# Side-chain swaps in an antibody against a DUF1579 protein

The target was a DUF1579 domain-containing protein from Nocardioides: MVDLTALPPGLYRGTVSGEESGDCQCRIEVRRLTEHALSLDYEAVGLDGLQHVEHTIVTSSALHVTAGEFPDVVTFRMSATGQYVADGAPFPMEIHAGWDGGSLTWAWHWAVPGEDLREKSRATTRPVR

The starting antibody Fv, with its heavy and light chains each numbered sequentially, was: VH: QVQLQESGPGLVKPSETLSLTCTVSGFSVGSSFSHWVRQAPGKGLEWLGVIFSDGSTQYNTPFTSRLTISVDTSKNQFSLKLSSVTAADTAVYYCARVDKDLLGHWGQGTLVTVSS VL: EIVLTQSPDFQSVTPKEKVTITCRASQSISTYLHWYQQKPDQSPKLLIKHASTLLSGIPSRFSGSGSGTDFTLTINSLEAEDAATYYCQQNVSETLTFGQGTKLEIK

Predicted structure:
Amino acid sequence: MVDLTALPPGLYRGTVSGEESGDCQCRIEVRRLTEHALSLDYEAVGLDGLQHVEHTIVTSSALHVTAGEFPDVVTFRMSATGQYVADGAPFPMEIHAGWDGGSLTWAWHWAVPGEDLREKSRATTRPVR
Amino acid sequence: QVQLQESGPGLVKPSETLSLTCTVSGFSVGSSFSHWVRQAPGKGLEWLGVIFSDGSTQYNTPFTSRLTISVDTSKNQFSLKLSSVTAADTAVYYCARVDKDLLGHWGQGTLVTVSS
Amino acid sequence: EIVLTQSPDFQSVTPKEKVTITCRASQSISTYLHWYQQKPDQSPKLLIKHASTLLSGIPSRFSGSGSGTDFTLTINSLEAEDAATYYCQQNVSETLTFGQGTKLEIK
Repeated sequence: MVDLTALPPGLYRGTVSGEESGDCQCRIEVRRLTEHALSLDYEAVGLDGLQHVEHTIVTSSALHVTAGEFPDVVTFRMSATGQYVADGAPFPMEIHAGWDGGSLTWAWHWAVPGEDLREKSRATTRPVR
Repeated sequence: QVQLQESGPGLVKPSETLSLTCTVSGFSVGSSFSHWVRQAPGKGLEWLGVIFSDGSTQYNTPFTSRLTISVDTSKNQFSLKLSSVTAADTAVYYCARVDKDLLGHWGQGTLVTVSS
Repeated sequence: EIVLTQSPDFQSVTPKEKVTITCRASQSISTYLHWYQQKPDQSPKLLIKHASTLLSGIPSRFSGSGSGTDFTLTINSLEAEDAATYYCQQNVSETLTFGQGTKLEIK
């Protein structure tokens, strides 16, 4: 897991695959907010239009996420094993994010009560320009 | 498949620096999160710290002033340096890596004794 | 820092008995509690992840339960090869911690 505040600003495009849906197109807009923070604005678009929207403020140690599924901001904090773990969630919920210098990955992991934590969706994107 | 192997001196004098290397095979050290854990004789496991794939580190609080974890991607190795050792630092030292978000791969461990 | 406290520190056990080991976290860790087994002169081995999920290849006599602050590892019918030291471990925070360990010996 890398410090995501080092992401180059700009537009990223790619695909997202999910456990319960077909593949969608994904776009992520990264903007520098301060020397210590980025915004990461995520959209997934399928054949029937916009499917999912997230807005995240990224700091060196945390992701502050708002999405349609959440009534309030959910903060995810980096763990020693490299996943961002939701603060205060009633069940395990994580974001696995990675940047290798050419590809940005953004994956949601969560558990239905009584089941294992597992990957529910994965976006793989590259900078457009 | 994936293997980790600790190496380094088994005897270190008090006040000197303990230095160990973990050699990884079957996977790239640069794309994984590399941990050091130790175990004093007859005692429990004590997490020392991690180096992430971007070179950033997180250390267990008692060790922040004495511990350095580093990586050498060209040799597929990561290393531990613990300065100003005392007899309390005598332990088996394990390297480990994250596998599916948990410490699933461990080296065999190497005993380091701090003695004059 | 999250402190994990195991109980008991040591237990002498008879084969085929049920064994229960507890782990208490100093603050809620949801289900981010994992159990390791360490046999003499061996590296630790992950048994149970996320409080209750057995890893592949782990015998079904092992089970785990709990959420929040109180967690339990159970061995329903102890076998001789289960003599080992057991550790709980959390990975919810930026520092990783282990419990102090519970040693099981065959009586």

All structures and effects on binding below were predicted by computer, and none was measured.

## 1. Heavy Gln58→Arg

Heavy Gln58, in CDR-H2, had no lasting contact with the target in the starting design, which served as the first reference. My read on the swap to Arg was a probable gain in predicted affinity, and this mutant became the reference.

Arginine hydrogen-bonded to the backbone of target Met78 and Ser79 and lay against Met78. Its length and its donor-rich tip probably let it reach backbone oxygens that glutamine could not hold.

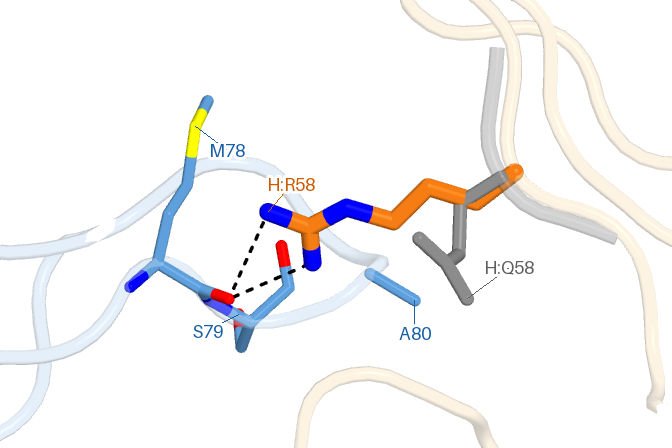
Heavy Gln58→Arg, with the old side chain in gray, the new one in orange, and target Met78, Ser79 and Ala80 in blue. In every panel, a dashed line is a polar contact in that particular model; the text follows the consensus of the predictions, so the two can differ.

## 2. Light Asn91→His

Light Asn91, in CDR-L3, hydrogen-bonded to target Thr81. Relative to the reference, histidine here made a far poorer predicted binder, so Asn stayed.

The mutant could not be placed reliably on the target, leaving its contacts unknown. A ring may have been too bulky for a site that suited a small amide.

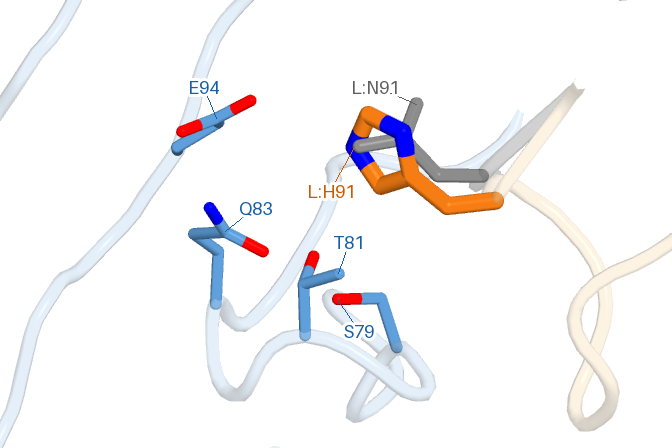
Light Asn91→His with target Ser79, Thr81, Gln83 and Glu94.

## 3. Light Leu96→Tyr

Light Leu96, also in CDR-L3, rested against target Ala80 and Thr81. I'd call the swap to Tyr a loser for predicted binding, by a wide margin.

No trustworthy arrangement of the complex emerged. Leucine already met the target closely, so the longer, rigid tyrosine plausibly had no room.

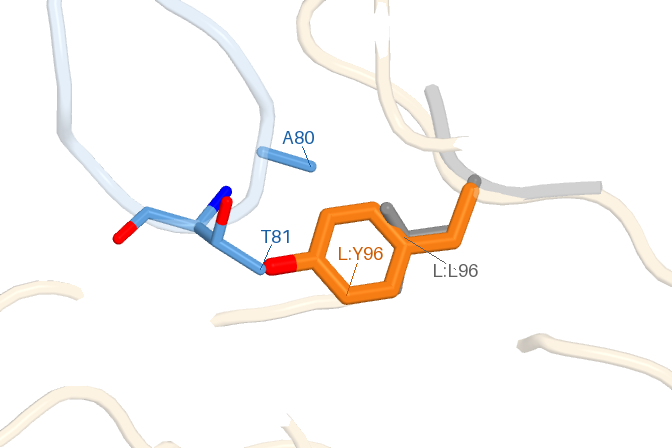
Light Leu96→Tyr laid onto the reference pose, with target Ala80 and Thr81.

## 4. Light Asn91→Asp

This swap kept the shape of light Asn91, the partner of target Thr81, but turned its amide into an acid. It seemed to leave computed affinity much lower.

The binding geometry was too uncertain to interpret. Aspartate lacks the amide's hydrogen-bond donor and carries a charge that is costly to bury, and either could have mattered.

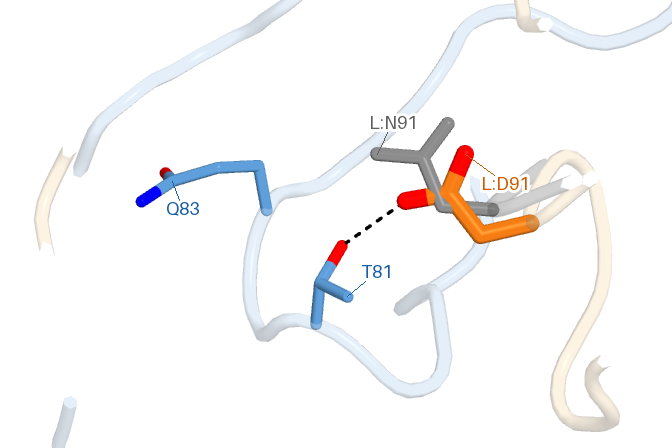
Light Asn91→Asp with target Thr81 and Gln83.

## 5. Heavy Arg58→Trp

Heavy Arg58 held the backbone of target Met78 and Ser79. Swapping it for Trp sharply weakened predicted binding, and Arg was retained.

The prediction did not settle on a dependable complex. Size alone was apparently not enough, since a stiff indole cannot offer hydrogen bonds the way a flexible arginine can.

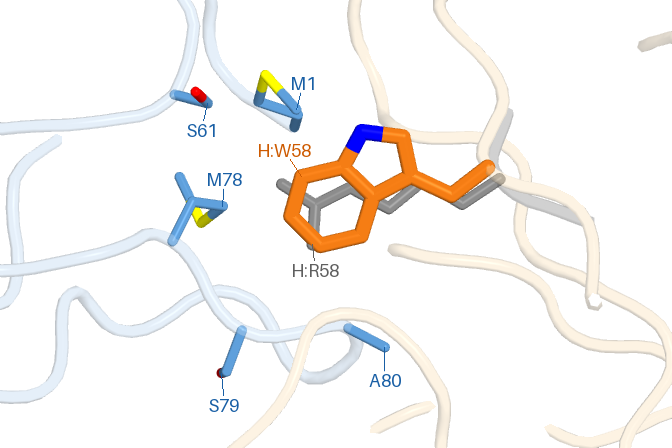
Heavy Arg58→Trp with target Met1, Ser61, Met78, Ser79 and Ala80.

## 6. Light Ser30→Gly

Light Ser30, in CDR-L1, only grazed target Pro92. I read the swap to Gly as a probable loss in modelled affinity, and it was dropped.

Glycine made no persistent contact. So faint a touch hardly explained the loss, although glycine may have loosened the loop.

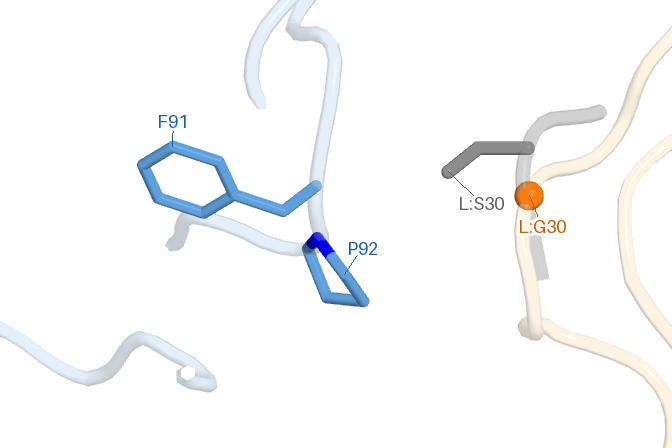
Light Ser30→Gly with target Phe91 and Pro92.

## 7. Heavy Phe33→His

Heavy Phe33, in CDR-H1, leaned on target Val2, Thr81 and Gly82. Compared with the reference, the His mutant was predicted to be a better binder. It became the new reference, carrying heavy His33 and Arg58.

Histidine sat against target Met1 instead. Elsewhere, heavy Phe52 gained contact with target Gly82, and light His50 formed a hydrogen bond to target Asp116. The smaller, more polar ring may have let the neighboring loops settle more favorably.

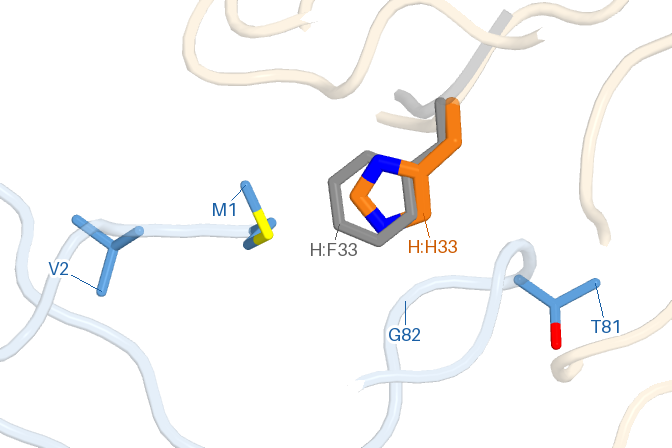
Heavy Phe33→His with target Met1, Val2, Thr81 and Gly82.

## 8. Light Asn91→His, with heavy His33

In the updated reference, light Asn91 still bonded to target Thr81. I'd call histidine a severe loser for predicted binding in this background too.

This time its contacts could be read: it hydrogen-bonded to target Gln83 in place of Thr81, and the bond from light His50 to target Asp116 disappeared. The larger side chain apparently found a new partner at the expense of a better arrangement.

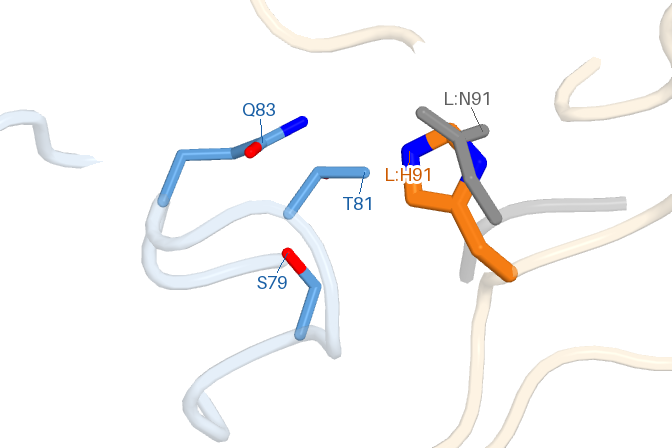
Light Asn91→His with target Ser79, Thr81 and Gln83.

## 9. Heavy Arg58→Phe

Heavy Arg58 both touched target Met78 and bonded to the backbone of Met78 and Ser79. Phenylalanine appeared to leave predicted affinity far lower.

Its ring lay against target Met1 and Met78, and heavy Val50 picked up target Ala80, but the backbone bonds were gone. Together with the Trp mutant, this suggested that nonpolar contact could not replace arginine's hydrogen bonding.

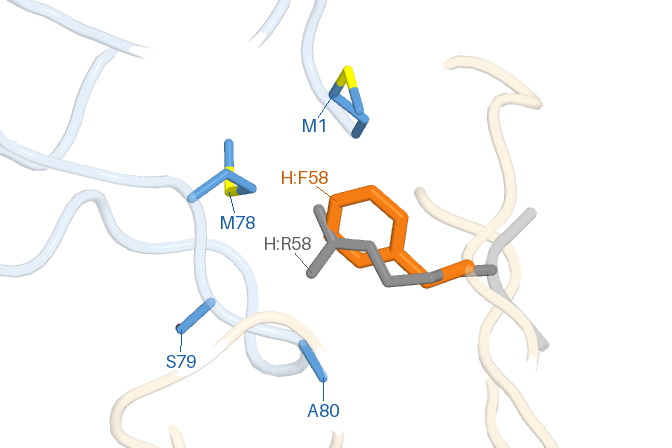
Heavy Arg58→Phe with target Met1, Met78, Ser79 and Ala80.

## 10. Light Asn91→Asp, with heavy His33

The amide of light Asn91, bonded to target Thr81, was again exchanged for an acid. The swap weakened modelled binding, and Asn was kept.

Aspartate still bonded to target Thr81 and also pressed against it. Heavy Asp101 gained a hydrogen bond to target Gln83, while light Leu96 lost touch with target Ala80. Keeping the partner was thus insufficient, perhaps because a charge was poorly tolerated in this close-fitting spot.

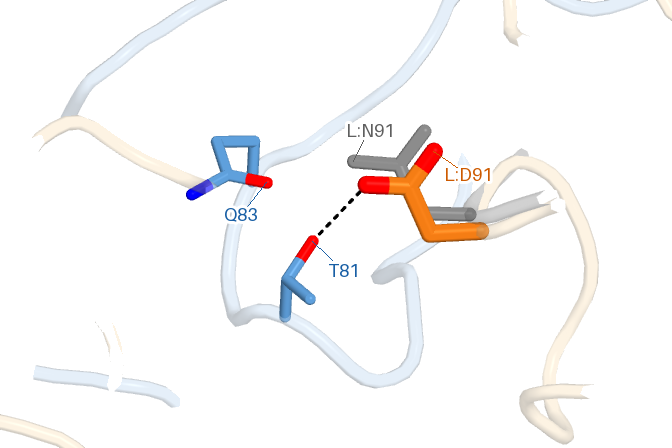
Light Asn91→Asp beside target Thr81 and Gln83.

## 11. Light Thr31→Ser

Light Thr31, in CDR-L1, just brushed target Pro92. My read on Ser was probably no real difference in predicted affinity, so the reference stood.

Serine made the same glancing contact. The methyl group that it lacked presumably did little at the interface.

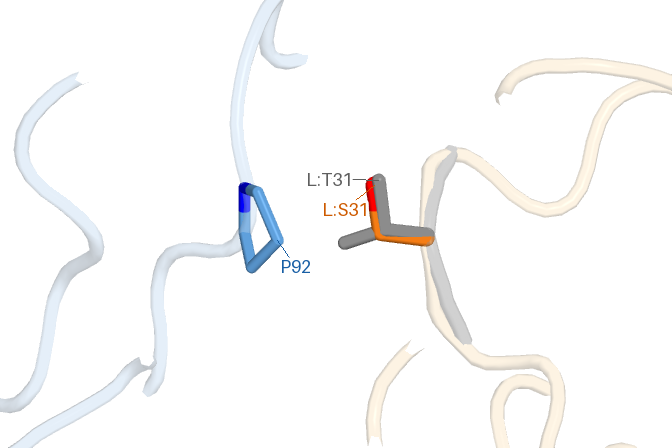
Light Thr31→Ser with target Pro92.

## 12. Heavy Phe52→Val

Heavy Phe52, in CDR-H2, spread across target Met1, Ala80 and Gly82. Next to the reference, the Val mutant was a much poorer binder in the prediction.

Valine reached only target Met1. Heavy His35 lost its packing against target Ala80, heavy Asp54 left target Val2, and heavy Arg58 lost its bond to the target Met78 backbone. New contacts of heavy His33 with target Thr81 and heavy Arg58 with target Met1 did not compensate. The broad ring probably both covered the surface and kept its neighbors in register.

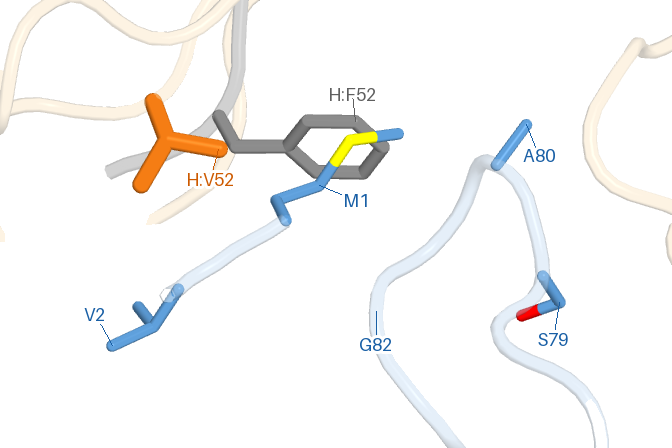
Heavy Phe52→Val with target Met1, Val2, Ser79, Ala80 and Gly82.

## 13. Heavy His33→Asn

Heavy His33 rested on target Met1. I'd call the swap to Asn a big loser for computed binding, and His remained.

Asparagine hydrogen-bonded to the backbone of target Thr81 but gave up Met1. Both Phe and His had offered a flat face to the target, so this position may have needed a ring, with the smaller one fitting better.

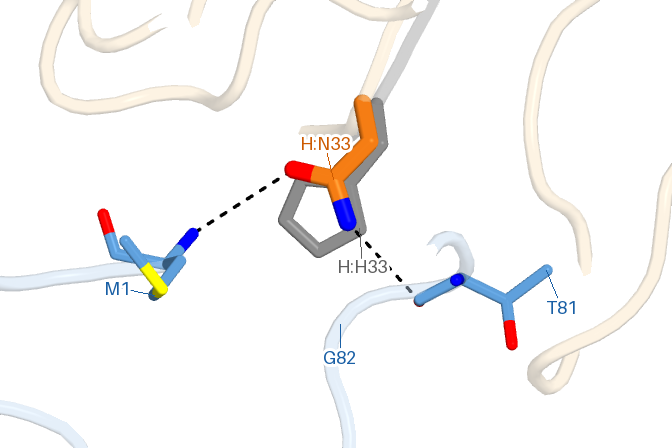
Heavy His33→Asn with target Met1, Thr81 and Gly82.

## 14. Heavy Ser56→Gly

Heavy Ser56, in CDR-H2, made only marginal contact with target Met1. Glycine seemed to leave expected affinity about where it was, and it was not carried forward.

Glycine itself had no stable contact, while heavy Asp54 gained a bond to the backbone of target Val2. The serine side chain was probably dispensable.

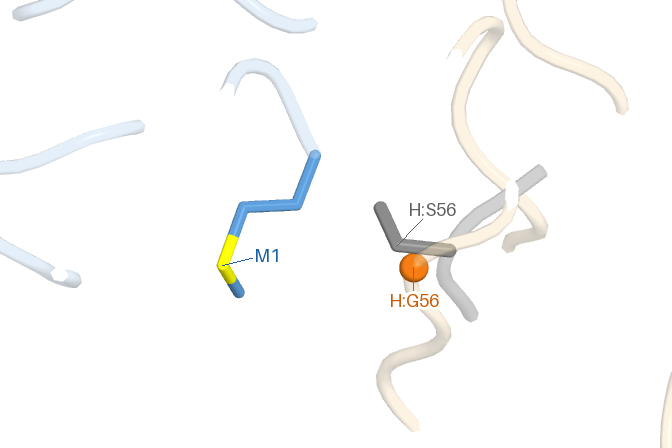
Heavy Ser56→Gly with target Met1.

## 15. Heavy Val98→Arg

Heavy Val98, in CDR-H3, sat against target Thr81. The swap to Arg greatly weakened predicted binding.

No credible binding mode was obtained. Target Thr81 was already hemmed in by both antibody chains, so a long, charged side chain likely could not fit where the compact valine had.

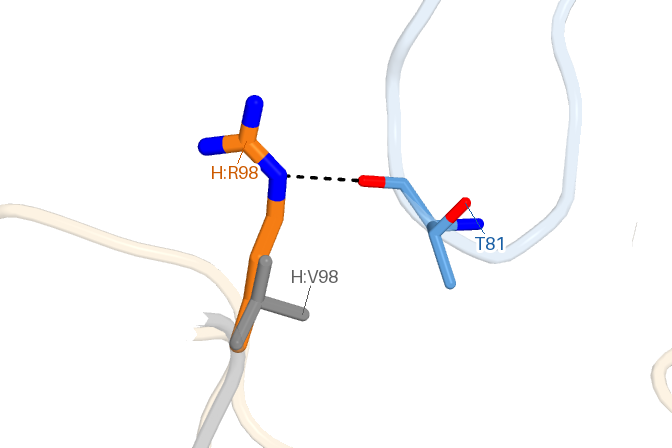
Heavy Val98→Arg with target Thr81.

## 16. Light Val92→Tyr

Light Val92, in CDR-L3, touched target Val85. I read the swap to Tyr as a probable gain in computed affinity, and it joined heavy His33 and Arg58 in the reference.

Tyrosine kept the contact with target Val85 and added a hydrogen bond to the backbone of target Gly88. The backbone of light Asn91 also bonded to target Ser79, and light Glu94 came against target Arg77. The likely advantage was a ring that preserved nonpolar contact while carrying a hydroxyl out to a new partner.

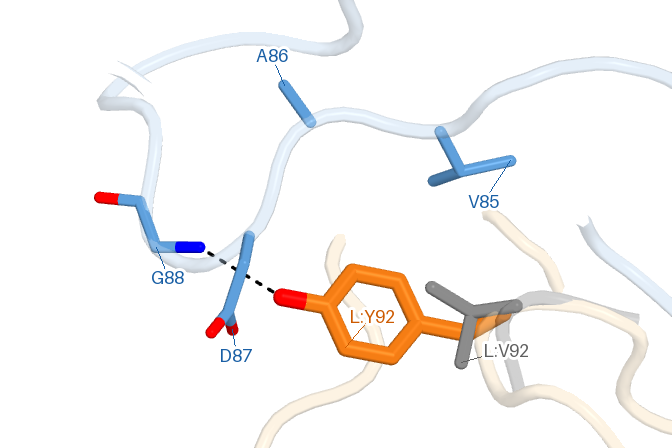
Light Val92→Tyr with target Val85, Ala86, Asp87 and Gly88.

## 17. Light Thr53→Gly

Light Thr53, in CDR-L2, lay against target Asp116 and hydrogen-bonded to it. Relative to the reference, glycine made a roughly equivalent predicted binder, and Thr stayed.

Glycine had no regular contact with the target. The lost bond may have been worth little, perhaps because light His50 also engaged target Asp116 in the reference.

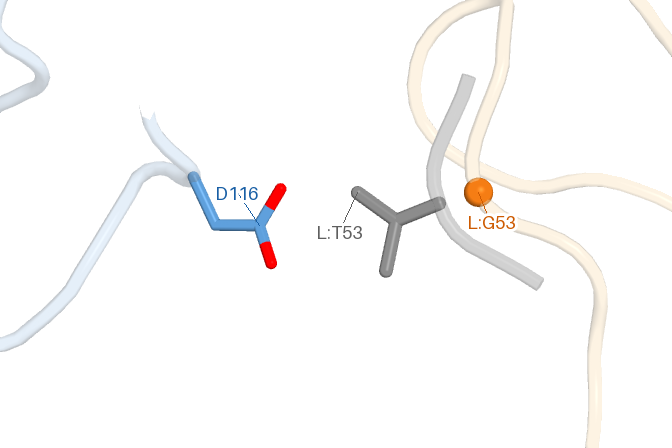
Light Thr53→Gly with target Asp116.

## What the predictions favored

The best design was mutant 16, which combined heavy Gln58→Arg, heavy Phe33→His and light Val92→Tyr. It was predicted to bind far better than the start, and its interface was modelled with confidence.

Its sequence was: VH: QVQLQESGPGLVKPSETLSLTCTVSGFSVGSSHSHWVRQAPGKGLEWLGVIFSDGSTRYNTPFTSRLTISVDTSKNQFSLKLSSVTAADTAVYYCARVDKDLLGHWGQGTLVTVSS VL: EIVLTQSPDFQSVTPKEKVTITCRASQSISTYLHWYQQKPDQSPKLLIKHASTLLSGIPSRFSGSGSGTDFTLTINSLEAEDAATYYCQQNYSETLTFGQGTKLEIK

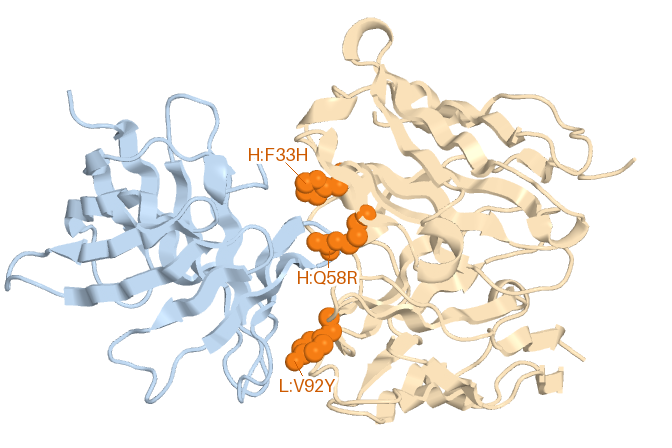
The whole final complex, with the target in pale blue, the antibody in pale orange and the side chains that differ from the start as orange spheres.

The interface centered on the target loop at Ala80 and Thr81. Heavy His35, Trp47 and Phe52 and light Leu96 surrounded target Ala80, while heavy Val98, the backbone of heavy Asp101 and light Asn91 held target Thr81. Here the predictions favored a small neutral amide at light 91, aliphatic side chains at light 96 and heavy 98, and a broad aromatic ring at heavy 52. Histidine was the best residue tried at heavy 33, possibly through its neighbors, as it was not among the final design's direct contacts.

Around that center, the predictions favored side chains long enough to hydrogen-bond to the target backbone: Arg at heavy 58 for target Met78, and Tyr at light 92 for target Gly88. Light Tyr32 covered target Val85, Pro92 and Glu94, and heavy Asp54 met the target's N-terminus, but neither was varied. Light 31, light 53 and heavy 56 tolerated smaller residues without benefit.

The swaps to avoid, by these predictions, were added bulk or charge beside target Ala80 and Thr81, aromatics at heavy 58, loss of the ring at heavy 33 or 52, and glycine at light 30. A new hydrogen bond tended to help when it was added to the existing contacts, and not when it came at their expense.